# Tuning a minibinder against a phage portal protein

The target was a phage portal protein from Actinomycetes, possibly a single domain of it.

Target sequence: MADWSDVTRFVHSRYKAEDVSASLMKLLFNTAGLRSQIVFLEHATNDSGAQWVKVNSPIGTSAEVDVRRAAEIVADMLVGGIVVSGEYVYVTNAMPLQNLDANEIIEPLERVMSIADSIEAQLLGKDAV

Starting binder sequence: MTKRERLMAVMGYQMEIDRKLRKGEKVSLDDLIAPVKKVVKDNAPESEAEALFKDLMEMFLKRFPEVVENN

Predicted structure:
């Protein structure tokens, strides 16, 4: 993929998604037990001007999530990390946009979604986001 | 809407505002009002719209106080 518009076009063709802004997409996944999980895709630029795709999936609010436990769970994963920002806790990953193949989007996107859904189920029960 | 439901409904818009502020881009009061109006329109009947708008604006202004100071 050459640019962000290629990414958004691919995502709309494969997933249930809405454009929140020119730089942010919101995806909705149906998961086990009639739950759903939200994933955000963000177009980001690092300090050197290189373009990135950030994948973020909320677990819950900072008041309800045991952040230490969430981080311990993610420690066993190949993909993902935990971020606390404002009142939100989410699983995050990022990849360079340059020469990004479809599989290089699909795998980390679905892994972040699956990890976030699993952590939410383990720590908060059936309160999916 | 519960507080949790309100937070999740506005999460994407707050992420975008946070992104702009981190990059040093200017964020006006209108940049907060527009997404709040959209969420109100998408989630509340007209009879509840003013109350939800007030709640969401308070949430945004508390989260991004520098926007108030610059406007």
């Amino acid at each position: 993929m050459a640019d962000w518009s290629d990414v958004t076009r691919f995502v709309h063709s494969r997933y249930k998604a809405e454009d929140v802004s020119a730089s942010l997409m919101k995806l909705l996944f149906n998961t086990a037990g009639l739950r759903s999980q939200i994933v955000f895709l963000e177009h980001a630029t690092n300090d050197s001007g290189a373009q990135w795709v950030k994948v973020n999936s909320p677990i819950g609010t900072s008041a309800e999530v045991d952040v230490r436990r969430a981080a311990e769970i993610v420690a066993d994963m190949l993909v993902g990390g935990i971020v606390v920002s404002g009142e939100y806790v989410y699983v995050t990953n990022a990849m360079p946009l340059q020469n990004l193949d479809a599989n290089e989007i699909i795998e980390p996107l679905e892994r972040v979604m699956s990890i976030a859904d699993s952590i939410e189920a383990q720590l908060l029960g059936k309160d999916a986001v | 809407m519960t507080k949790r439901e309100r937070l999740m409904a506005v999460m994407g818009y707050q992420m975008e505002i946070d992104r702009k502020l981190r990059k040093g881009e200017k964020v006006s009061l209108d940049d907060l009002i527009a997404p709040v109006k959209k969420v109100v329109k998408d989630n509340a009947p007209e009879s509840e719209a003013e109350a939800l708008f007030k709640d969401l604006m308070e949430m945004f202004l508390k989260r991004f106080p520098e926007v108030v100071e610059n406007n």

Nothing here was measured at the bench: all structures and effects on binding are computed predictions.

## 1. K23E

The first mutant, K23E in helix 1 of the binder, outperformed the starting design in silico. K23 had only grazed the target's T45, whereas the glutamate rested against that residue and hydrogen-bonded to its backbone. This closer fit, or simply the removal of a positive charge, apparently outweighed the repulsion expected from the target's nearby E42. The mutant became the current lead.

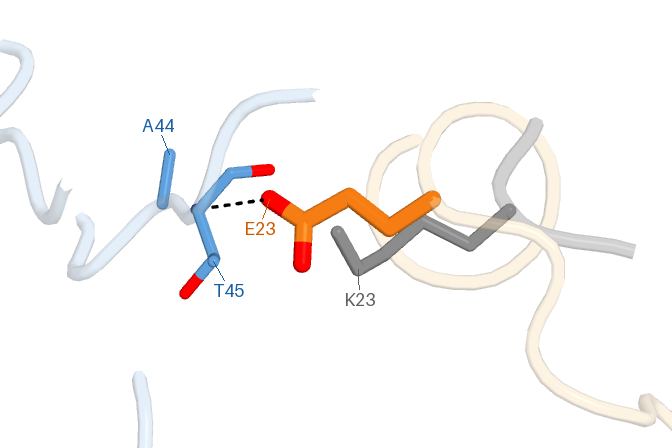
K23E beside target residues A44 and T45, with the old side chain in gray, the new one in orange and the target's residues in blue. Only one of the repeated predictions is pictured each time, with dashes for its possible hydrogen bonds; a bond that most other predictions lack is treated as absent in the text.

## 2. Y13R

Y13R, also in helix 1, was computed to be unfavorable. Like the tyrosine, the arginine lay against the target's V20, and it added a hydrogen bond to that residue's backbone. The binder's E16 and R19 also gained hydrogen bonds to the target's S23. These contacts did not explain the decline, a reminder that added hydrogen bonds need not improve a design. Y13 stayed.

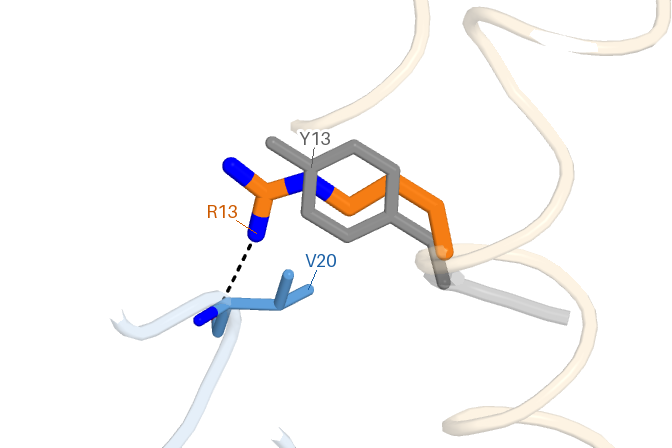
Y13R next to the target's V20.

## 3. R4Y, Y13W and E23T

With R4Y, Y13W and E23T together in helix 1, the binder was predicted to bind far more weakly than the current lead. Previously, R4 had formed salt bridges with the target's E64 and E120, Y13 had leaned on its V20, and E23 had engaged its T45. The mutant could not be placed reliably, so its contacts were unknown. Losing the arginine's charge beside acidic target residues was a plausible cost, but no single substitution could be blamed.

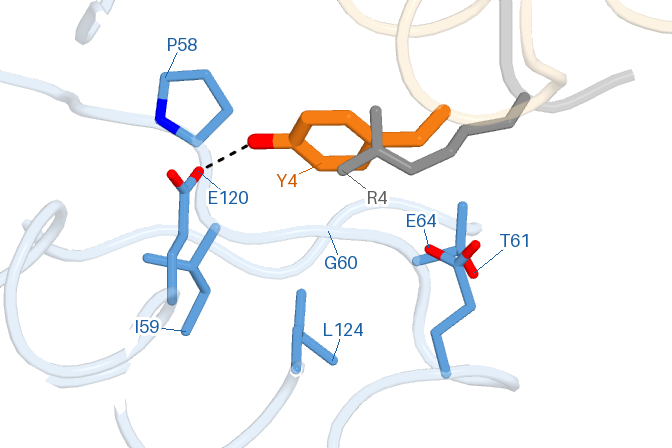
R4Y with surrounding target residues, including T61, E64 and E120.

## 4. M8K

The helix 1 mutant M8K underperformed in silico. M8 had sat against the target's G60, where the lack of a side chain lets a nonpolar group approach the backbone. The lysine instead met the target's P58, hydrogen-bonded to Q37 and paired with E120. The binder shifted, however: its K3 lost a salt bridge to the target's E87, and its L7 lost contact with E87 and a backbone hydrogen bond to Y88. The new polar contacts probably did not repay that displacement.

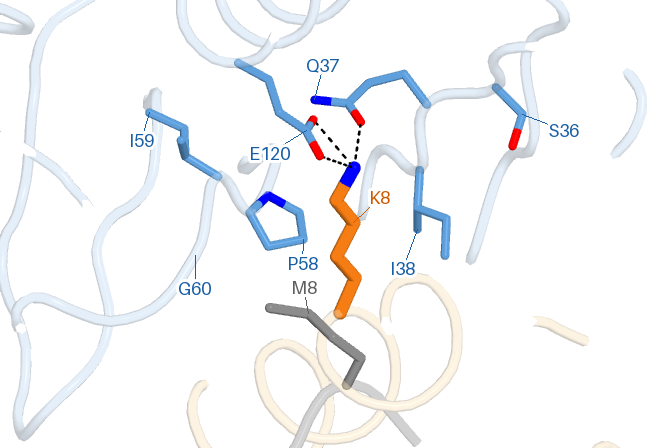
M8K among target residues including Q37, P58, G60 and E120.

## 5. E16L

Weaker binding was predicted for E16L in helix 1. The glutamate had hydrogen-bonded to the target's S21, which a leucine side chain cannot do, and the leucine settled against the target's hydrophobic L24 and F40. Again the binder moved, and the same K3 and L7 contacts with the target's E87 and Y88 were lost. A sensible local match seemed to come at the expense of the whole helix's placement, and the current lead was unchanged.

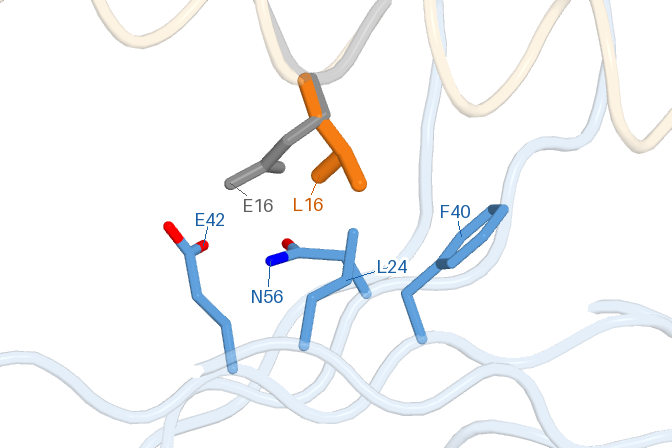
E16L near target residues L24, F40, E42 and N56, with the old binder laid onto the new pose.

## 6. L7A, R19K and R22H

The helix 1 combination of L7A, R19K and R22H was computed to be strongly unfavorable. In the current lead, L7 nestled against the target's E87 and Y88, R19 lay along its S23 and E42, and R22 formed a salt bridge with that same E42. No dependable arrangement emerged for the mutant. Alanine offers much less surface than leucine, and histidine is mostly uncharged, so both packing and charge pairing may have suffered.

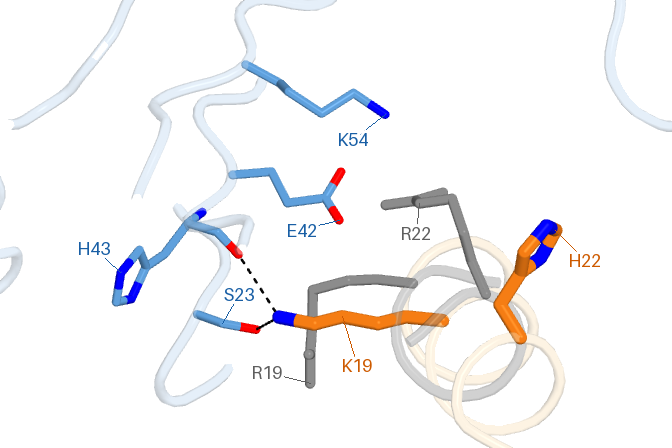
R19K and R22H with target residues S23, E42, H43 and K54.

## 7. M8Y and R63H

Pairing M8Y in helix 1 with R63H in helix 3 gave a mutant that underperformed in silico. Position 8 left the target's G60 for I38 and P58, with a backbone hydrogen bond to K26. Position 63 exchanged the target's S85 and G86 for contact and a hydrogen bond with E87. As the binder shifted, its K3 and R4 lost their salt bridges to the target's E87 and E64, respectively. The bulky tyrosine may have displaced the helix, though its effect was not isolated.

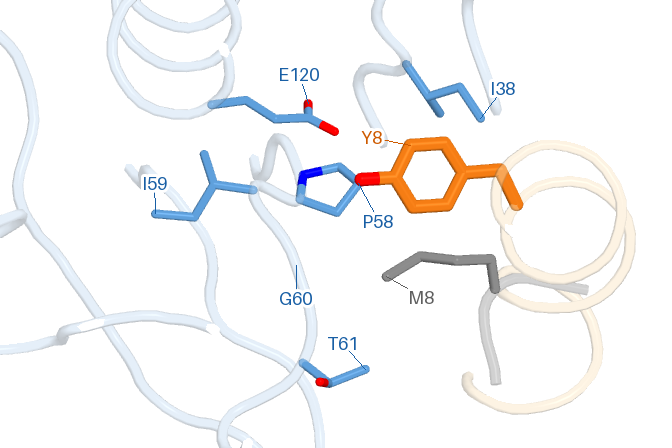
M8Y with nearby target residues, including I38, P58 and G60.

## 8. K3L and L7R

K3L and L7R, near the start of helix 1, were together predicted to weaken binding. K3 had paired with the target's E87, but the leucine found no lasting partner. The arginine at position 7 lay against the target's T61 and Y88, without L7's contact with E87 or its backbone hydrogen bond to Y88. A looser hold on this part of the target was a likely cause, and neither substitution was kept.

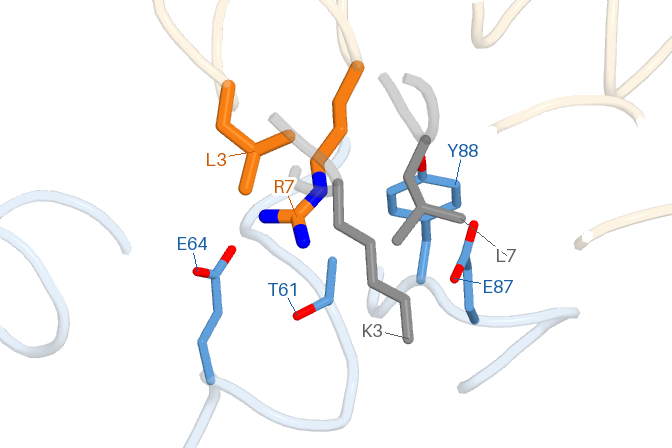
L7R and K3L beside target residues T61, E64, E87 and Y88.

## 9. K3Q, R4I and M11E

A mutant carrying K3Q, R4I and M11E in helix 1 underperformed by a wide margin in silico. Its position on the target was too uncertain to assign contacts. K3 and R4 had supplied salt bridges, while M11 had occupied a patch formed by the target's F40, P58, Y88 and Y90. Burying glutamate among such rings would strip water from a charge with little compensation. That penalty, the lost positive charges, or both could have been responsible.

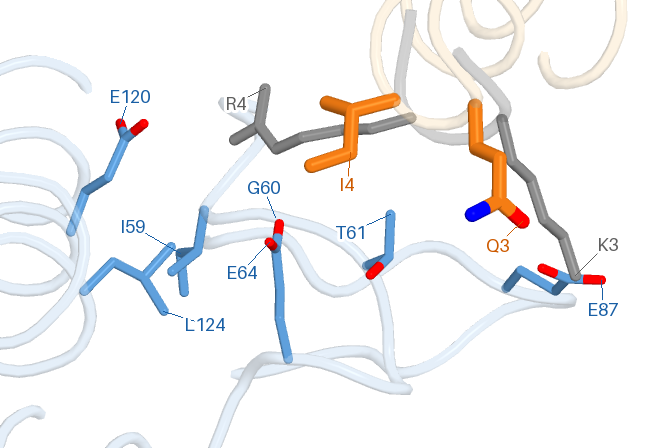
R4I and K3Q near target residues including E64, E87 and E120, with the mutant laid onto the earlier design's pose.

## 10. L7N, Q14A and M15I

Much weaker binding was predicted when L7N, Q14A and M15I were combined in helix 1. L7 and Q14 had both engaged the target's Y88, and M15 had rested on its F40 and N56. The mutant yielded no trustworthy complex to inspect. On chemical grounds, it made a hydrophobic position polar, deleted a hydrogen-bonding side chain and replaced flexible methionine with branched isoleucine, any of which might have spoiled the fit.

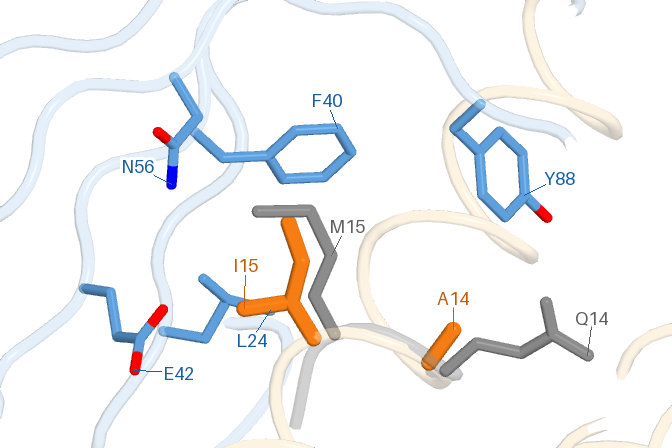
M15I and Q14A near target residues including F40, N56 and Y88, with the mutant laid onto the earlier design's pose.

## 11. E23R and R63N

E23R in helix 1 with R63N in helix 3 was computed to be highly unfavorable. The new arginine gave up E23's hold on the target's T45 and found no stable replacement. The shorter N63 merely brushed the target's E87, whereas R63 had hydrogen-bonded to its S85 and lain against G86. The binder also shifted, separating its K3 and L7 from the target's E87. Either substitution could have contributed, and the current lead still carried only K23E.

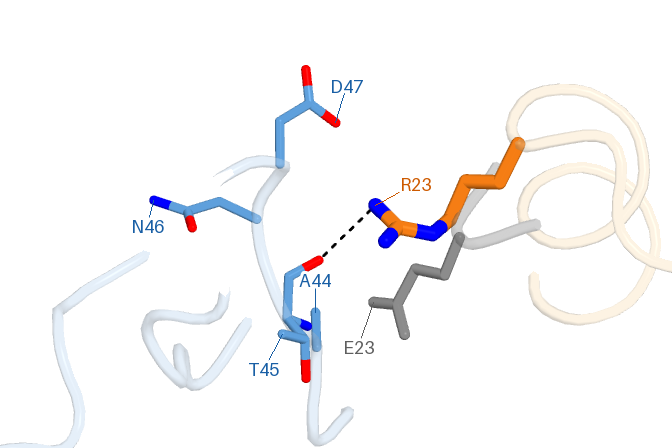
E23R beside target residues A44, T45, N46 and D47.

## 12. V10S and E23N

The helix 1 mutant with V10S and E23N was predicted to bind more tightly than the current lead. Position 10 only skimmed the target's Y88, before and after. N23 kept just a light touch on the target's T45, but no longer put a negative charge near its E42. Elsewhere, the binder's L7, Q14 and M15 gained packing against the target's T61, Y88 and Y90, respectively, although R4 lost its bridge to E120 and Y13 eased away from V20. Less repulsion and closer seating may have explained the gain, and both substitutions were carried forward.

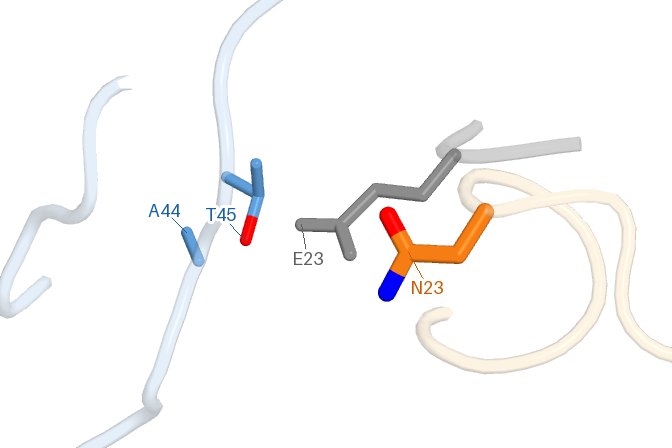
E23N beside target residues A44 and T45.

## 13. R4T and G12Y

Adding R4T and G12Y to helix 1 made the design underperform severely in silico. R4 had paired with the target's E64, and G12 had been in slight contact with its V20, L24 and F40. No reliable binding position was found for the mutant. Threonine could not preserve the salt bridge, and tyrosine may have been too large for the space over the glycine, but these effects could not be separated.

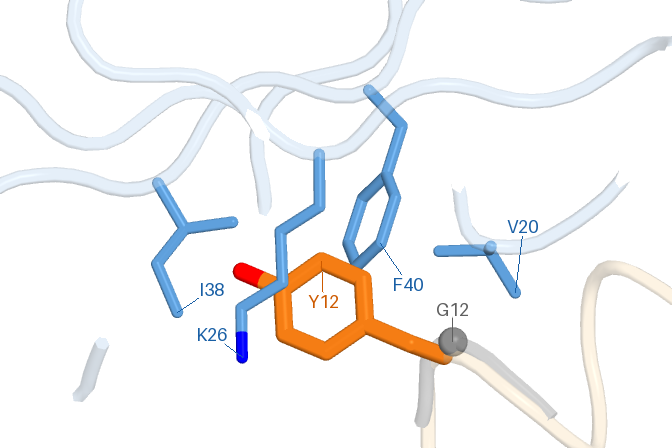
G12Y near target residues V20, K26, I38 and F40, with the mutant laid onto the earlier design's pose.

## 14. M15N and V68N

M15N in helix 1 and V68N in helix 4 were jointly computed to be very unfavorable. M15 had covered the target's F40 and Y90, whereas the asparagine hydrogen-bonded to its Y88. The binder shifted, and although its R4 gained contacts, its L7 and Q14 lost their hydrogen bonds to Y88. Position 68 had no persistent target contact in either form. Lost hydrophobic packing at position 15 was therefore the likelier cause, though V68N might have affected the binder's own fold.

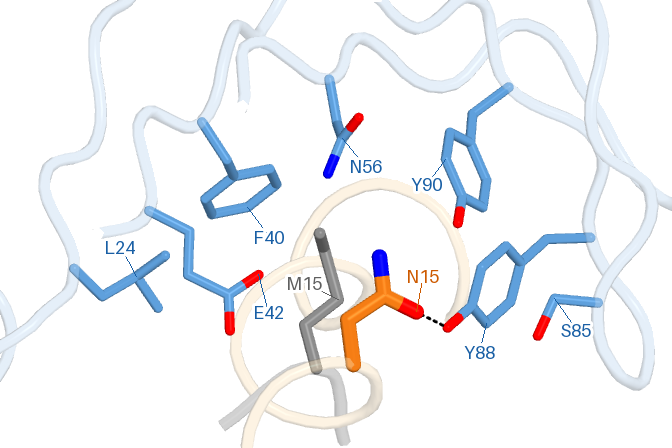
M15N among target residues including L24, F40, Y88 and Y90.

## 15. Y13K, E16Q and R63Y

With Y13K and E16Q in helix 1 and R63Y in helix 3, the mutant was predicted to bind much more weakly. It sat on the target in a different way altogether. Position 13 moved from the fringe of the target's V20 to that of Y88, position 16 hydrogen-bonded to Y88 instead of S21, and position 63 left S85 and G86 without a steady alternative. The original residues may have helped orient the binder, and all were retained.

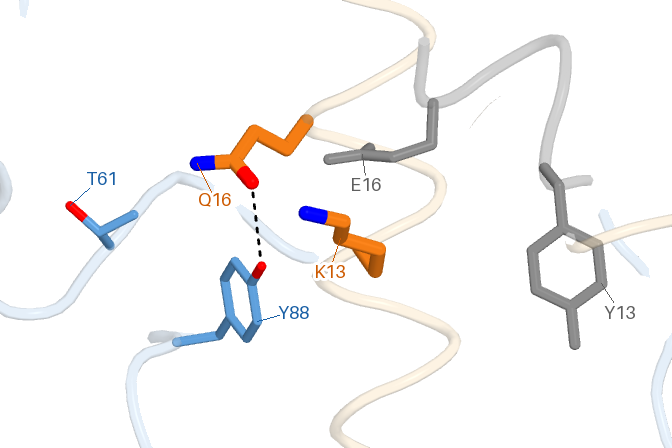
E16Q and Y13K near target residues T61 and Y88, with the old binder laid onto the new pose.

## 16. G12S, N43H and E69K

G12S in helix 1, N43H in helix 2 and E69K in helix 4 were together computed to be favorable. The serine fitted against the target's V20 and F40, which glycine had scarcely reached, and the binder's M15 gained contact with the target's L24. Binder positions 43 and 69 had no sustained target contact before or after. Filling a small gap, helped by serine's greater helix propensity than glycine, was the most direct interpretation, but G12S was never tested alone. All three substitutions were kept.

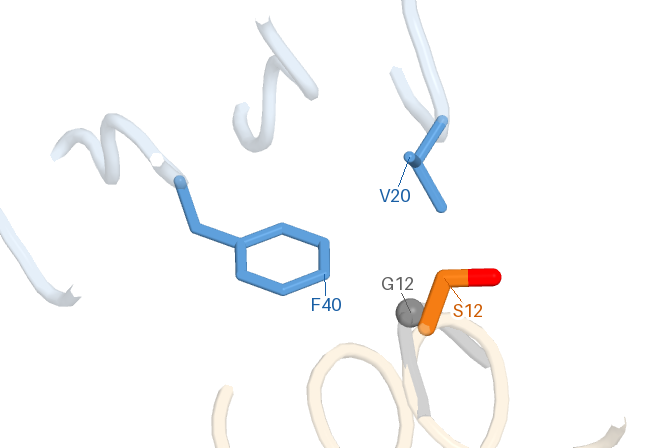
G12S beside target residues V20 and F40.

## The resulting design

Mutant 16 was the best design overall and far outperformed the start in silico. It differed from the starting binder by V10S, G12S, K23N, N43H and E69K.

Final binder sequence: MTKRERLMASMSYQMEIDRKLRNGEKVSLDDLIAPVKKVVKDHAPESEAEALFKDLMEMFLKRFPEVVKNN

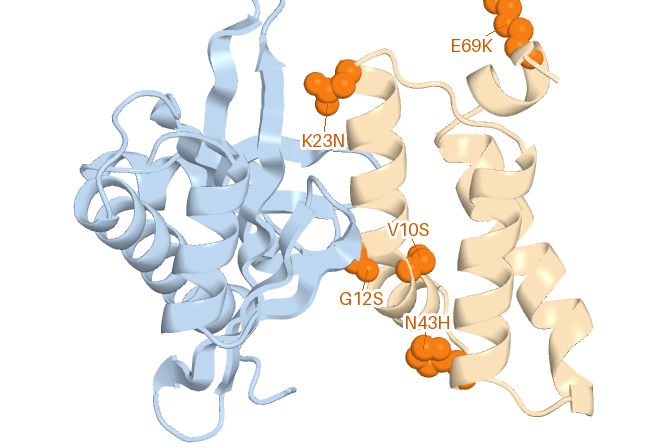
The whole final complex, with the target in pale blue, the binder in pale orange and side chains that differ from the start as orange spheres.

## What the predictions favored

The predictions favored an interface carried by helix 1, with hydrophobic side chains at its center. The binder's L7 lay against the target's T61, E87 and Y88, while flexible methionines at positions 8, 11 and 15 covered the target's G60, P58, F40, L24, Y88 and Y90. A small residue suited position 12, where serine reached the target's V20 and F40.

Around this center, the favored binder paired K3, R4 and R22 with the target's acidic E87, E64 and E42, respectively, with R19 alongside E42. Its Q14 and E16 hydrogen-bonded to the target's Y88 and S21, and R63 reached from helix 3 to the target's S85 and G86. The best designs had a neutral polar residue at position 23.

The predictions disfavored mutants that put charged or polar residues at positions 7, 8, 11 or 15, placed tyrosine at 8 or 12, or removed the flanking positive charges. Most of that evidence came from combined substitutions, and only M8K, Y13R and E16L were computed to be unfavorable on their own. New local contacts were no reliable sign of progress, especially when they came at the cost of the binder's hold on the target's E87 and Y88.